Researcher: The surface our nanobody covers is a patch of strands, a helix and nearby loops on the DIX domain of Axin-like protein 1 from Caenorhabditis briggsae.

The target is: EIQKLTVELRYENDVPMVAKISANQSVTLRYFRHLFGLHYSDNCRFFFKSTCEDGSAHYQWTLLFQDDDILPVFQNRITAICRMCP

The starting binder is: EVQLVESGGRLVRTGGSLRLSCAASGSTFSLYTMGWFRQAPGKEREVVALISSGGGSTWHADFVKGRFTISRDNAKNTVYLQMNSLKPEDTAVYYCAAKSESRIRFYWGQGTQVTVSS

Backbone model:
């Protein structure tokens, strides 16, 4: 049975969007862009919910911007918010 | 601004086929990446398929590969979703979506209801 991973993208003050993918491999930022039709010319920063490894908080938001960055999985989801760069 | 109007949603039986249409107005359609999303009650809006502005690249969610096909006709400012081999789990409101390179946010249509009965 193939496990599924939910990938969520939310723009501030808009409805969240999801893509459901197979959970059998790591997800790069490049692949994430393809899941939602995102362009490199977009002036957007992506923050991902991630484990706070030192235990100081329940989770943290991690800025990722390189296409080969591996996206963190938190509670069986990749959770992203997009913030506009001025 | 672009305005999007979906049509073609209806009740169909399991195994049936349906074609959704989305007419775009108010902006140059050929510059937008277009897509179809769906949302069932109590569920999140999920991507179904995307198509590039020129129509040369498409992406389909794994759940719908082989069953659904996105296409566009830039002369008619219309994007389509051909849905075959429909299953009850395909029941949802289907939304047309548009994204330009100059905007991060999608523009959304009002949705069209697809209901697949057993």
């Amino acid at each position: 049975e193939i496990q599924k991973l939910t990938v969520e993208l939310r723009y501030e003050n808009d409805v969240p969007m999801v893509a459901k993918i197979s959970a059998n491999q790591s997800v790069t930022l490049r692949y994430f862009r393809h899941l939602f039709g995102l362009h490199y010319s977009d002036n957007c920063r992506f923050f991902f919910k991630s484990t706070c490894e030192d235990g100081s908080a329940h989770y943290q938001w991690t800025l990722l911007f390189q296409d080969d960055d591996i996206l963190p999985v938190f509670q069986n989801r990749i959770t992203a918010i997009c913030r506009m760069c001025p | 601004e672009v305005q999007l109007v979906e049509s073609g949603g209806r009740l169909v039986r399991t195994g049936g086929s349906l074609r959704l249409s989305c007419a775009a107005s108010g902006s140059t359609f050929s510059l937008y990446t277009m897509g179809w999303f769906r949302q069932a009650p109590g569920k999140e809006r999920e991507v179904v398929a995307l198509i590039s502005s020129g129509g040369g690249s498409t992406w389909h969610a794994d759940f719908v590969k082989g069953r659904f096909t996105i296409s566009r006709d830039n002369a008619k400012n219309t994007v389509y979703l051909q849905m075959n081999s429909l299953k009850p789990e395909d029941t949802a409101v289907y939304y047309c979506a548009a994204k330009s390179e100059s905007r991060i946010r999608f523009y959304w249509g009002q949705g069209t209801q697809v209901t697949v009965s057993s």

Numbering runs sequentially along each chain, with no antibody scheme. How do they meet?

Modeller: All structures and binding changes here are predicted, not measured. The binder's framework pairs its backbone with target Val18, while binder Phe37, Phe106 and Trp108 gather around target Met17. CDR2 rests on the target's helix, and CDR3 reaches target Tyr11 and Asp42.

Researcher: Assuming the T33S, R103S mutant were built, would it beat the starting design?

Modeller: Probably not; it is predicted to fall short. In CDR1, Ser33 loses the hydrogen bond from Thr33 to target His39, while CDR3 position 103 only grazes target Asp42 either way. The lost bond may matter, but neither mutation is isolated.

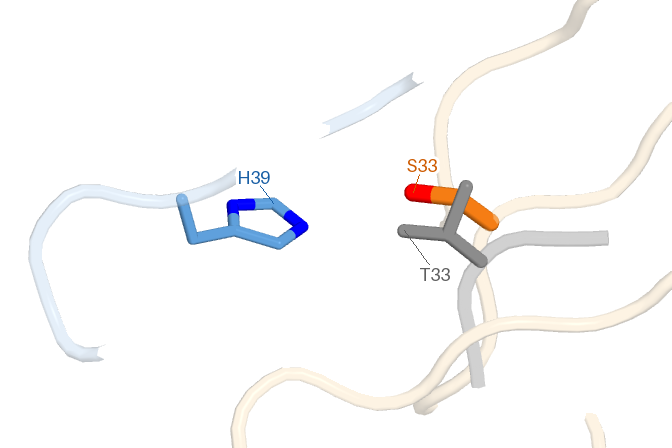
T33S is shown beside target His39, with the old side chain gray, the new one orange and the target blue. Only one of the repeated predictions is pictured each time, with dashes for its possible hydrogen bonds; some don't hold up in repeat predictions, and the text doesn't count them.

Researcher: Say we put E101I and R105D into CDR3. Gain, loss, or no real change?

Modeller: A large predicted loss. Glu101 originally lies against target His39, and Arg105 hydrogen-bonds to the backbone of target Glu12. The mutant cannot be placed reliably, perhaps because it brings negative charge toward an acidic stretch.

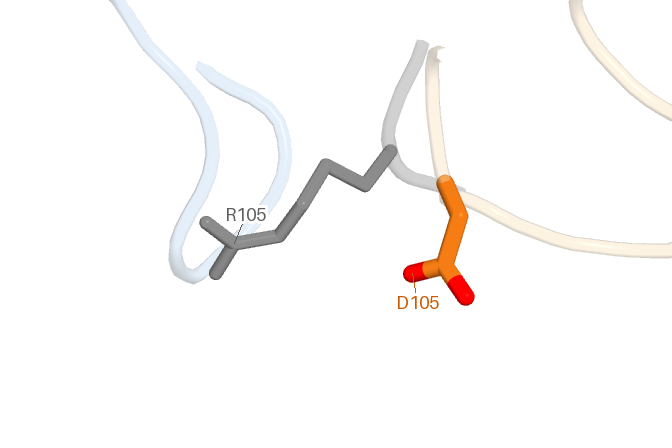
R105D is shown with the old binder laid onto the new pose.

Researcher: Is K99N with R105L harmful or helpful?

Modeller: Very harmful, by prediction. These mutations remove two positive CDR3 side chains, one bridging to target Asp42 and one bonding to target Glu12. No dependable pose emerges, so lost charge attraction is only an inference.

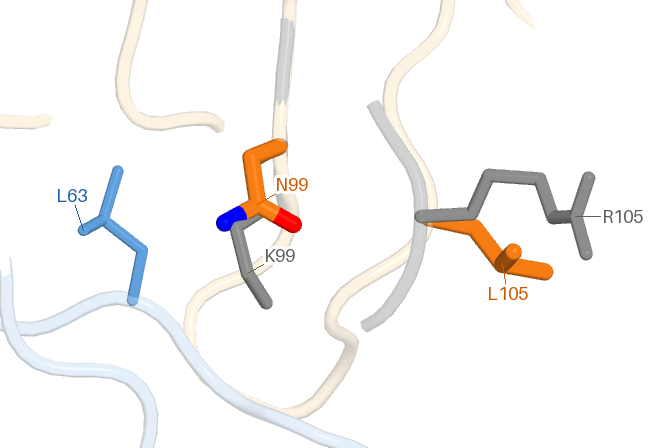
K99N and R105L are shown with target Leu63, the old binder overlaid on the new pose.

Researcher: True or false: L50M, E101S, R105Y and F106L together would boost affinity.

Modeller: False; predicted affinity goes down. In CDR2, Met50 shifts from target Phe36 to Gly37. Ser101 leaves target His39, and Tyr105 finds no stable partner. Leu106 keeps target Met17 and adds Tyr11, apparently too little compensation.

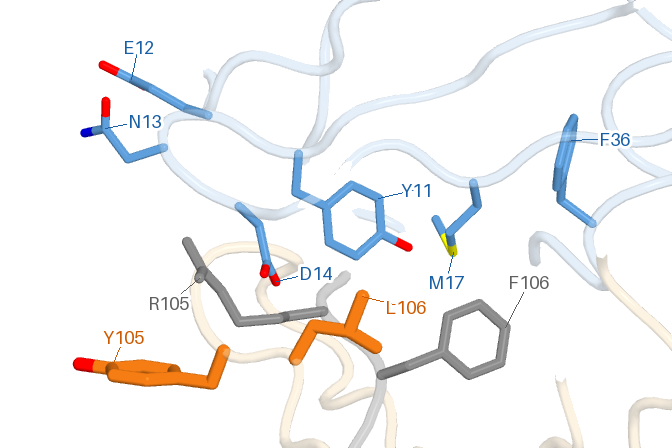
F106L and R105Y are shown with target Tyr11, Glu12, Asp14 and Met17.

Researcher: Is the R105A, F106Y mutant predicted to be the better binder?

Modeller: No, predicted comparable. Tyr106 stays on target Met17 and adds a hydrogen bond to the backbone of target Phe36. Ala105 touches target Tyr11 but gives up the Glu12 bond, so gain and loss may cancel.

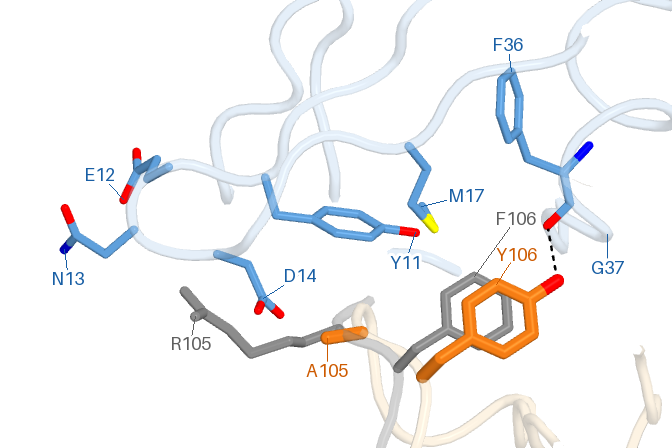
F106Y and R105A are shown with target Tyr11, Glu12, Met17 and Phe36.

Researcher: If I104Y with F106I were built, would it beat the running best?

Modeller: Probably not; they are predicted to be even. Tyr104 covers target Tyr11 and Met84 as isoleucine does, and Ile106 keeps target Met17 while adding Tyr11. Both positions seem to tolerate other hydrophobic shapes.

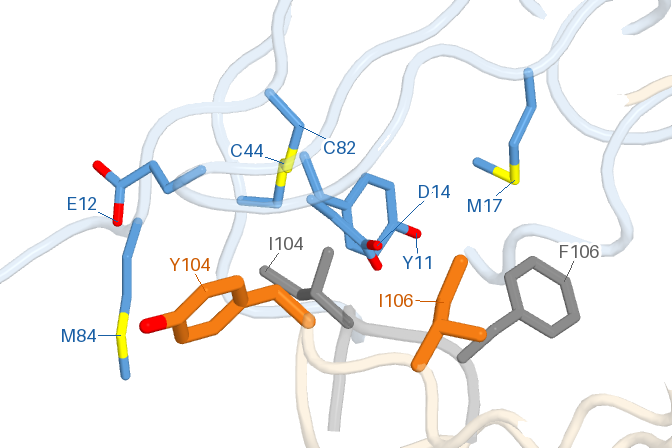
I104Y and F106I are shown with target Tyr11, Met17 and Met84.

Researcher: Say we make F106Y alone. Gain, loss, or no real change?

Modeller: A predicted gain, and it becomes the running best. The ring still sits on target Met17, while the added hydroxyl can account for the new hydrogen bond to the backbone of target Phe36. Binder Arg105 also settles against target Tyr11. Since this gain disappears alongside R105A, the arginine appears to contribute.

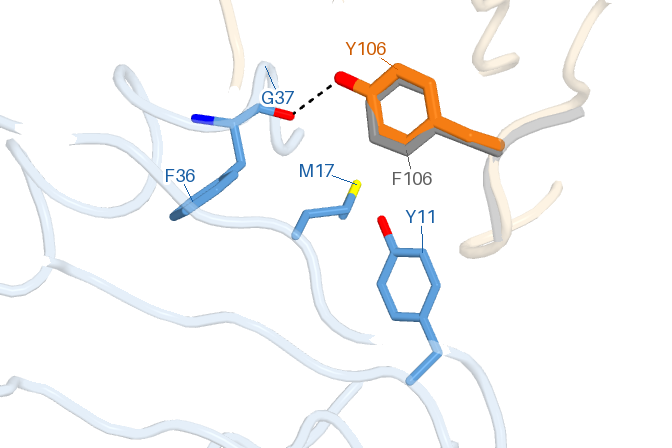
F106Y is shown with target Tyr11, Met17, Phe36 and Gly37.

Researcher: Is adding S53P and S102R harmful or helpful?

Modeller: Neither; the prediction is roughly neutral. Position 53 in CDR2 and position 102 in CDR3 make no lasting target contact before or after, which may explain it. Neither mutation is kept.

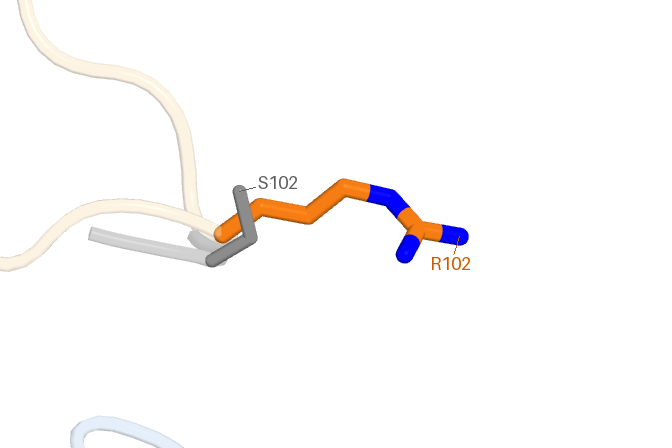
S102R is shown in close-up, with no target residue near enough to draw.

Researcher: True or false: T33I, S102R, R103G and I104V would raise affinity.

Modeller: True, predicted affinity goes up, and all four carry forward. Ile33 trades the bond to target His39 for packing against Gly37. Arg102 now forms a salt bridge with target Asp42, and the Gly103 backbone bonds to target Ser41. The smaller Val104 keeps target Tyr11, Cys44 and Cys82, leaving Asp42 and Met84 but gaining Leu38. Glycine may let the loop settle differently, though no single mutation can take the credit.

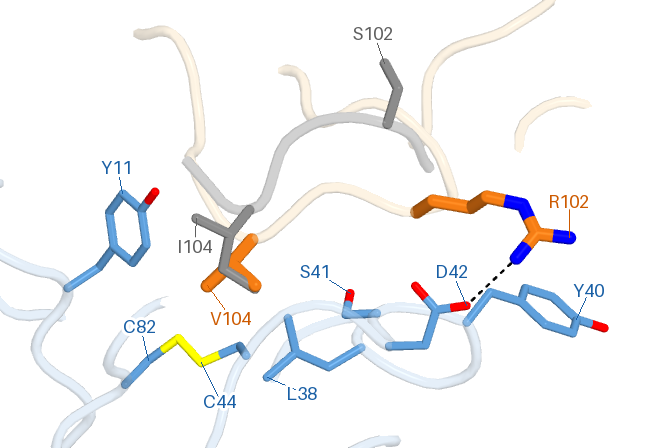
I104V and S102R are shown with target Tyr11, Leu38, Asp42, Cys44 and Cys82.

Researcher: Is the L50Y, R102W mutant predicted to bind better than that?

Modeller: Yes, predicted better, making it the running best. Tyr50 retains leucine's contact with target Phe36, adds Gly37 and hydrogen-bonds to the backbone of His34. Trp102 only brushes target Tyr40 and Asp42, and both the salt bridge and the Ser41 bond go. The contacts suggest that tyrosine drives the gain, but it is not isolated.

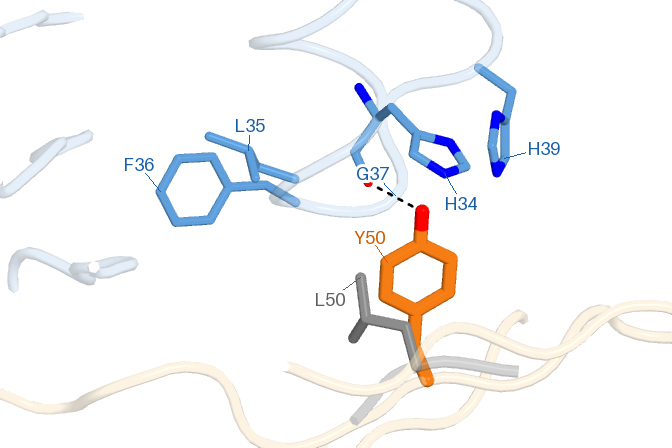
L50Y is shown with target His34, Phe36 and Gly37.

Researcher: Would a mutant carrying Y50L, S100T, W102R and Y106F beat the running best?

Modeller: Probably not; the prediction has them even. Both tyrosine bonds to the target backbone vanish, and Thr100, like serine, has no steady partner. However, Arg102 regains target Asp42, and the loop bonds to target Ser41 again, plausibly offsetting the loss.

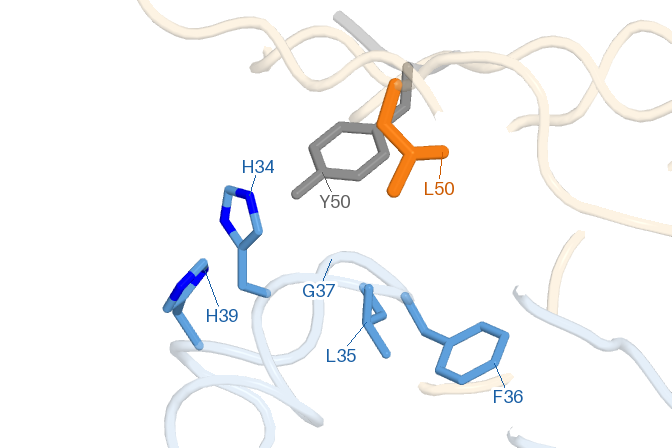
Y50L is shown with target His34, Phe36 and Gly37.

Researcher: Say we introduce Y50I, K99S, E101I and V104W. Gain, loss, or no real change?

Modeller: A large predicted loss, with no trustworthy pose. In the running best, Lys99 bonds to the backbone of target Gly37, and Val104 nestles among target Tyr11, Leu38, Cys44 and Cys82. Tryptophan may be too bulky there, though losing Lys99 or Tyr50 could matter as much.

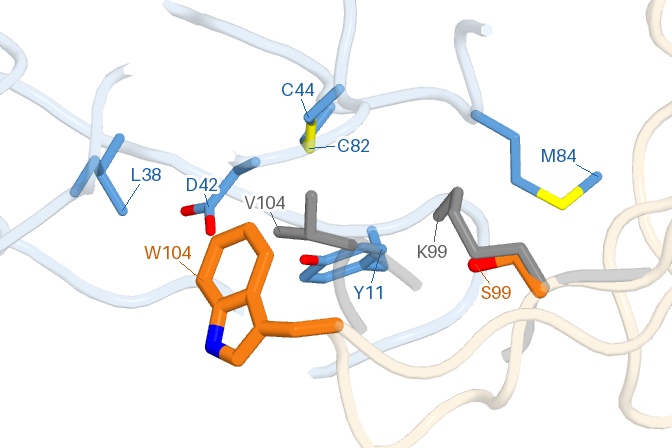
V104W and K99S are shown with target Tyr11, Leu38, Cys44 and Cys82, the old binder overlaid on the new pose.

Researcher: Are Y50L, S52N, S100T and G103S together harmful or helpful?

Modeller: Slightly harmful, as modelled. Leu50 drops the bond to target His34, while positions 52 and 100 remain without steady contacts. Ser103 gains a backbone bond to target Ser41, seemingly not quite enough.

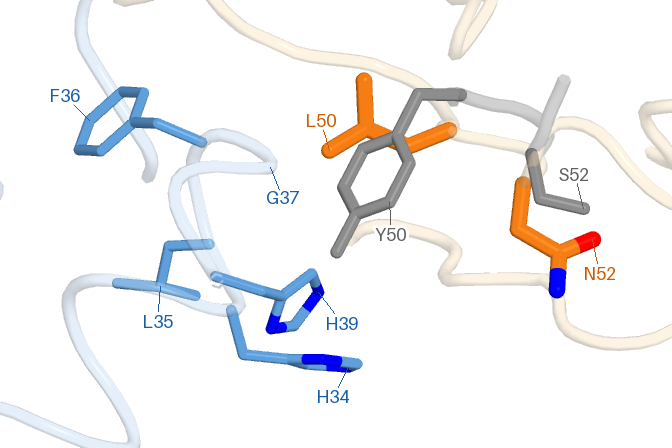
Y50L and S52N are shown with target His34, Phe36 and Gly37.

Researcher: True or false: I33T, V104Y, R105V and Y106Q would boost affinity.

Modeller: False; predicted affinity falls sharply, and the mutant's placement is uncertain. Ile33 has little contact to lose, but Arg105 bridges to target Asp14 and Tyr106 covers target Met17. Since an earlier mutant tolerates Tyr104, the changes at 105 and 106 are likelier causes.

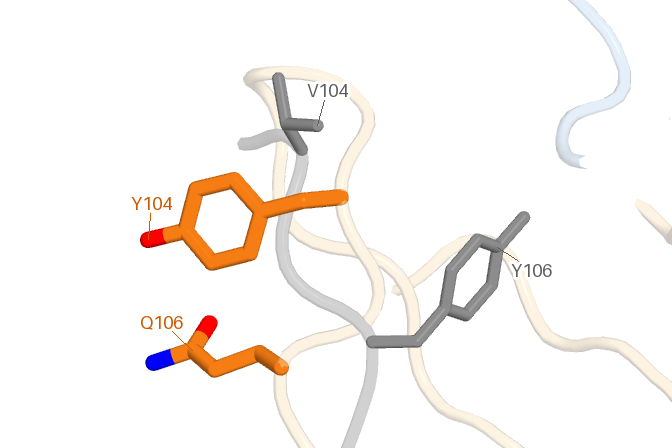
V104Y and Y106Q are shown with the old binder laid onto the new pose.

Researcher: Is the Y50N, W59H, E101M, Y106M mutant predicted to be better?

Modeller: No, predicted far worse. Asn50 still bonds to target His34, His59 stays on the helix, Met101 meets target Tyr40, and Met106 keeps target Met17. These contacts do not explain so large a drop. Losing three large aromatic side chains may loosen the fit, and binder Val104 does leave target Tyr11 and Leu38.

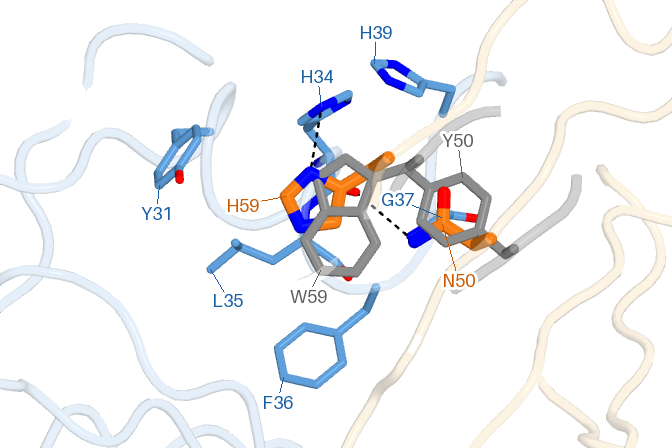
Y50N and W59H are shown with target His34, Leu35, Phe36 and Gly37.

Researcher: Assuming Y50L, W102S, G103T and V104P were combined, would they beat the running best?

Modeller: Probably not; expected binding is level. Leu50 loses the bond to target His34, and position 102 stays marginal. Pro104 preserves packing on target Tyr11, Cys44 and Cys82, while a backbone bond from Thr103 to target Asp42 may compensate.

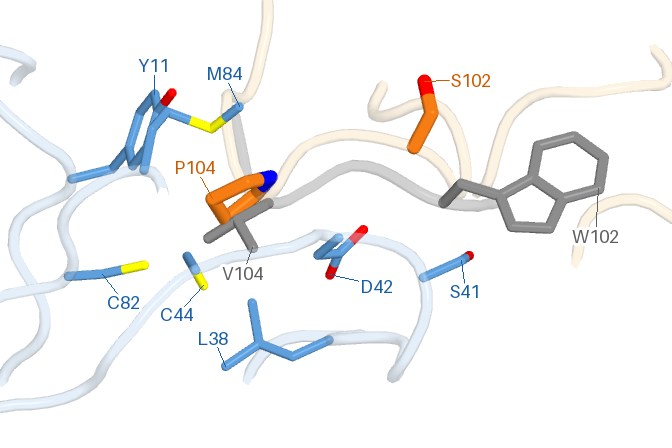
V104P and W102S are shown with target Tyr11, Asp42, Cys44 and Cys82.

Researcher: Which design is best overall?

Modeller: The one carrying T33I, L50Y, S102W, R103G, I104V and F106Y. It is predicted to bind far better than the start, with a confidently modelled interface.

Its sequence is: EVQLVESGGRLVRTGGSLRLSCAASGSTFSLYIMGWFRQAPGKEREVVAYISSGGGSTWHADFVKGRFTISRDNAKNTVYLQMNSLKPEDTAVYYCAAKSEWGVRYYWGQGTQVTVSS

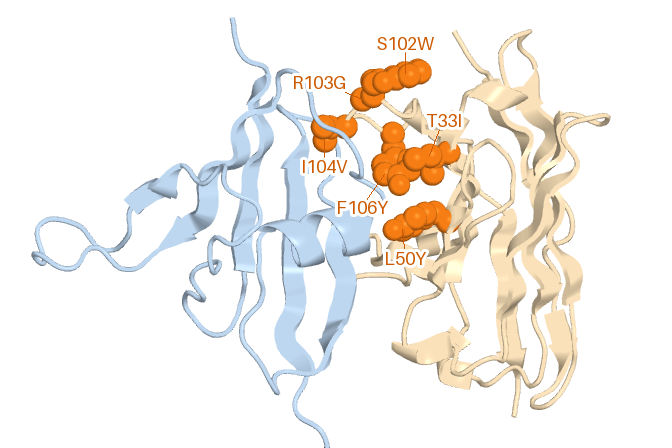
The final complex is shown with the target pale blue, the binder pale orange and the changed side chains as orange spheres.

Researcher: What does this target want from a binder?

Modeller: The predictions favor a design whose framework Arg45 and Val47 pair with the backbone of target Val18, with binder Phe37 and Trp108 against target Met17, though no mutant probes those positions. They favor tyrosines at binder 50 and 106, combining packing with bonds to the target backbone. Leucine and phenylalanine can match them in a mutant whose Arg102 reaches target Asp42.

Binder 104 suits a hydrophobic residue such as valine, facing target Tyr11 and the cysteines, while 102 accepts varied side chains. The predictions also favor keeping binder Trp59 on the helix, and Lys99 and Arg105 beside the target's acidic loops. They disfavor combinations that put aspartate at 105, tryptophan at 104 or glutamine at 106, or that strip away both positive charges or several aromatics at once.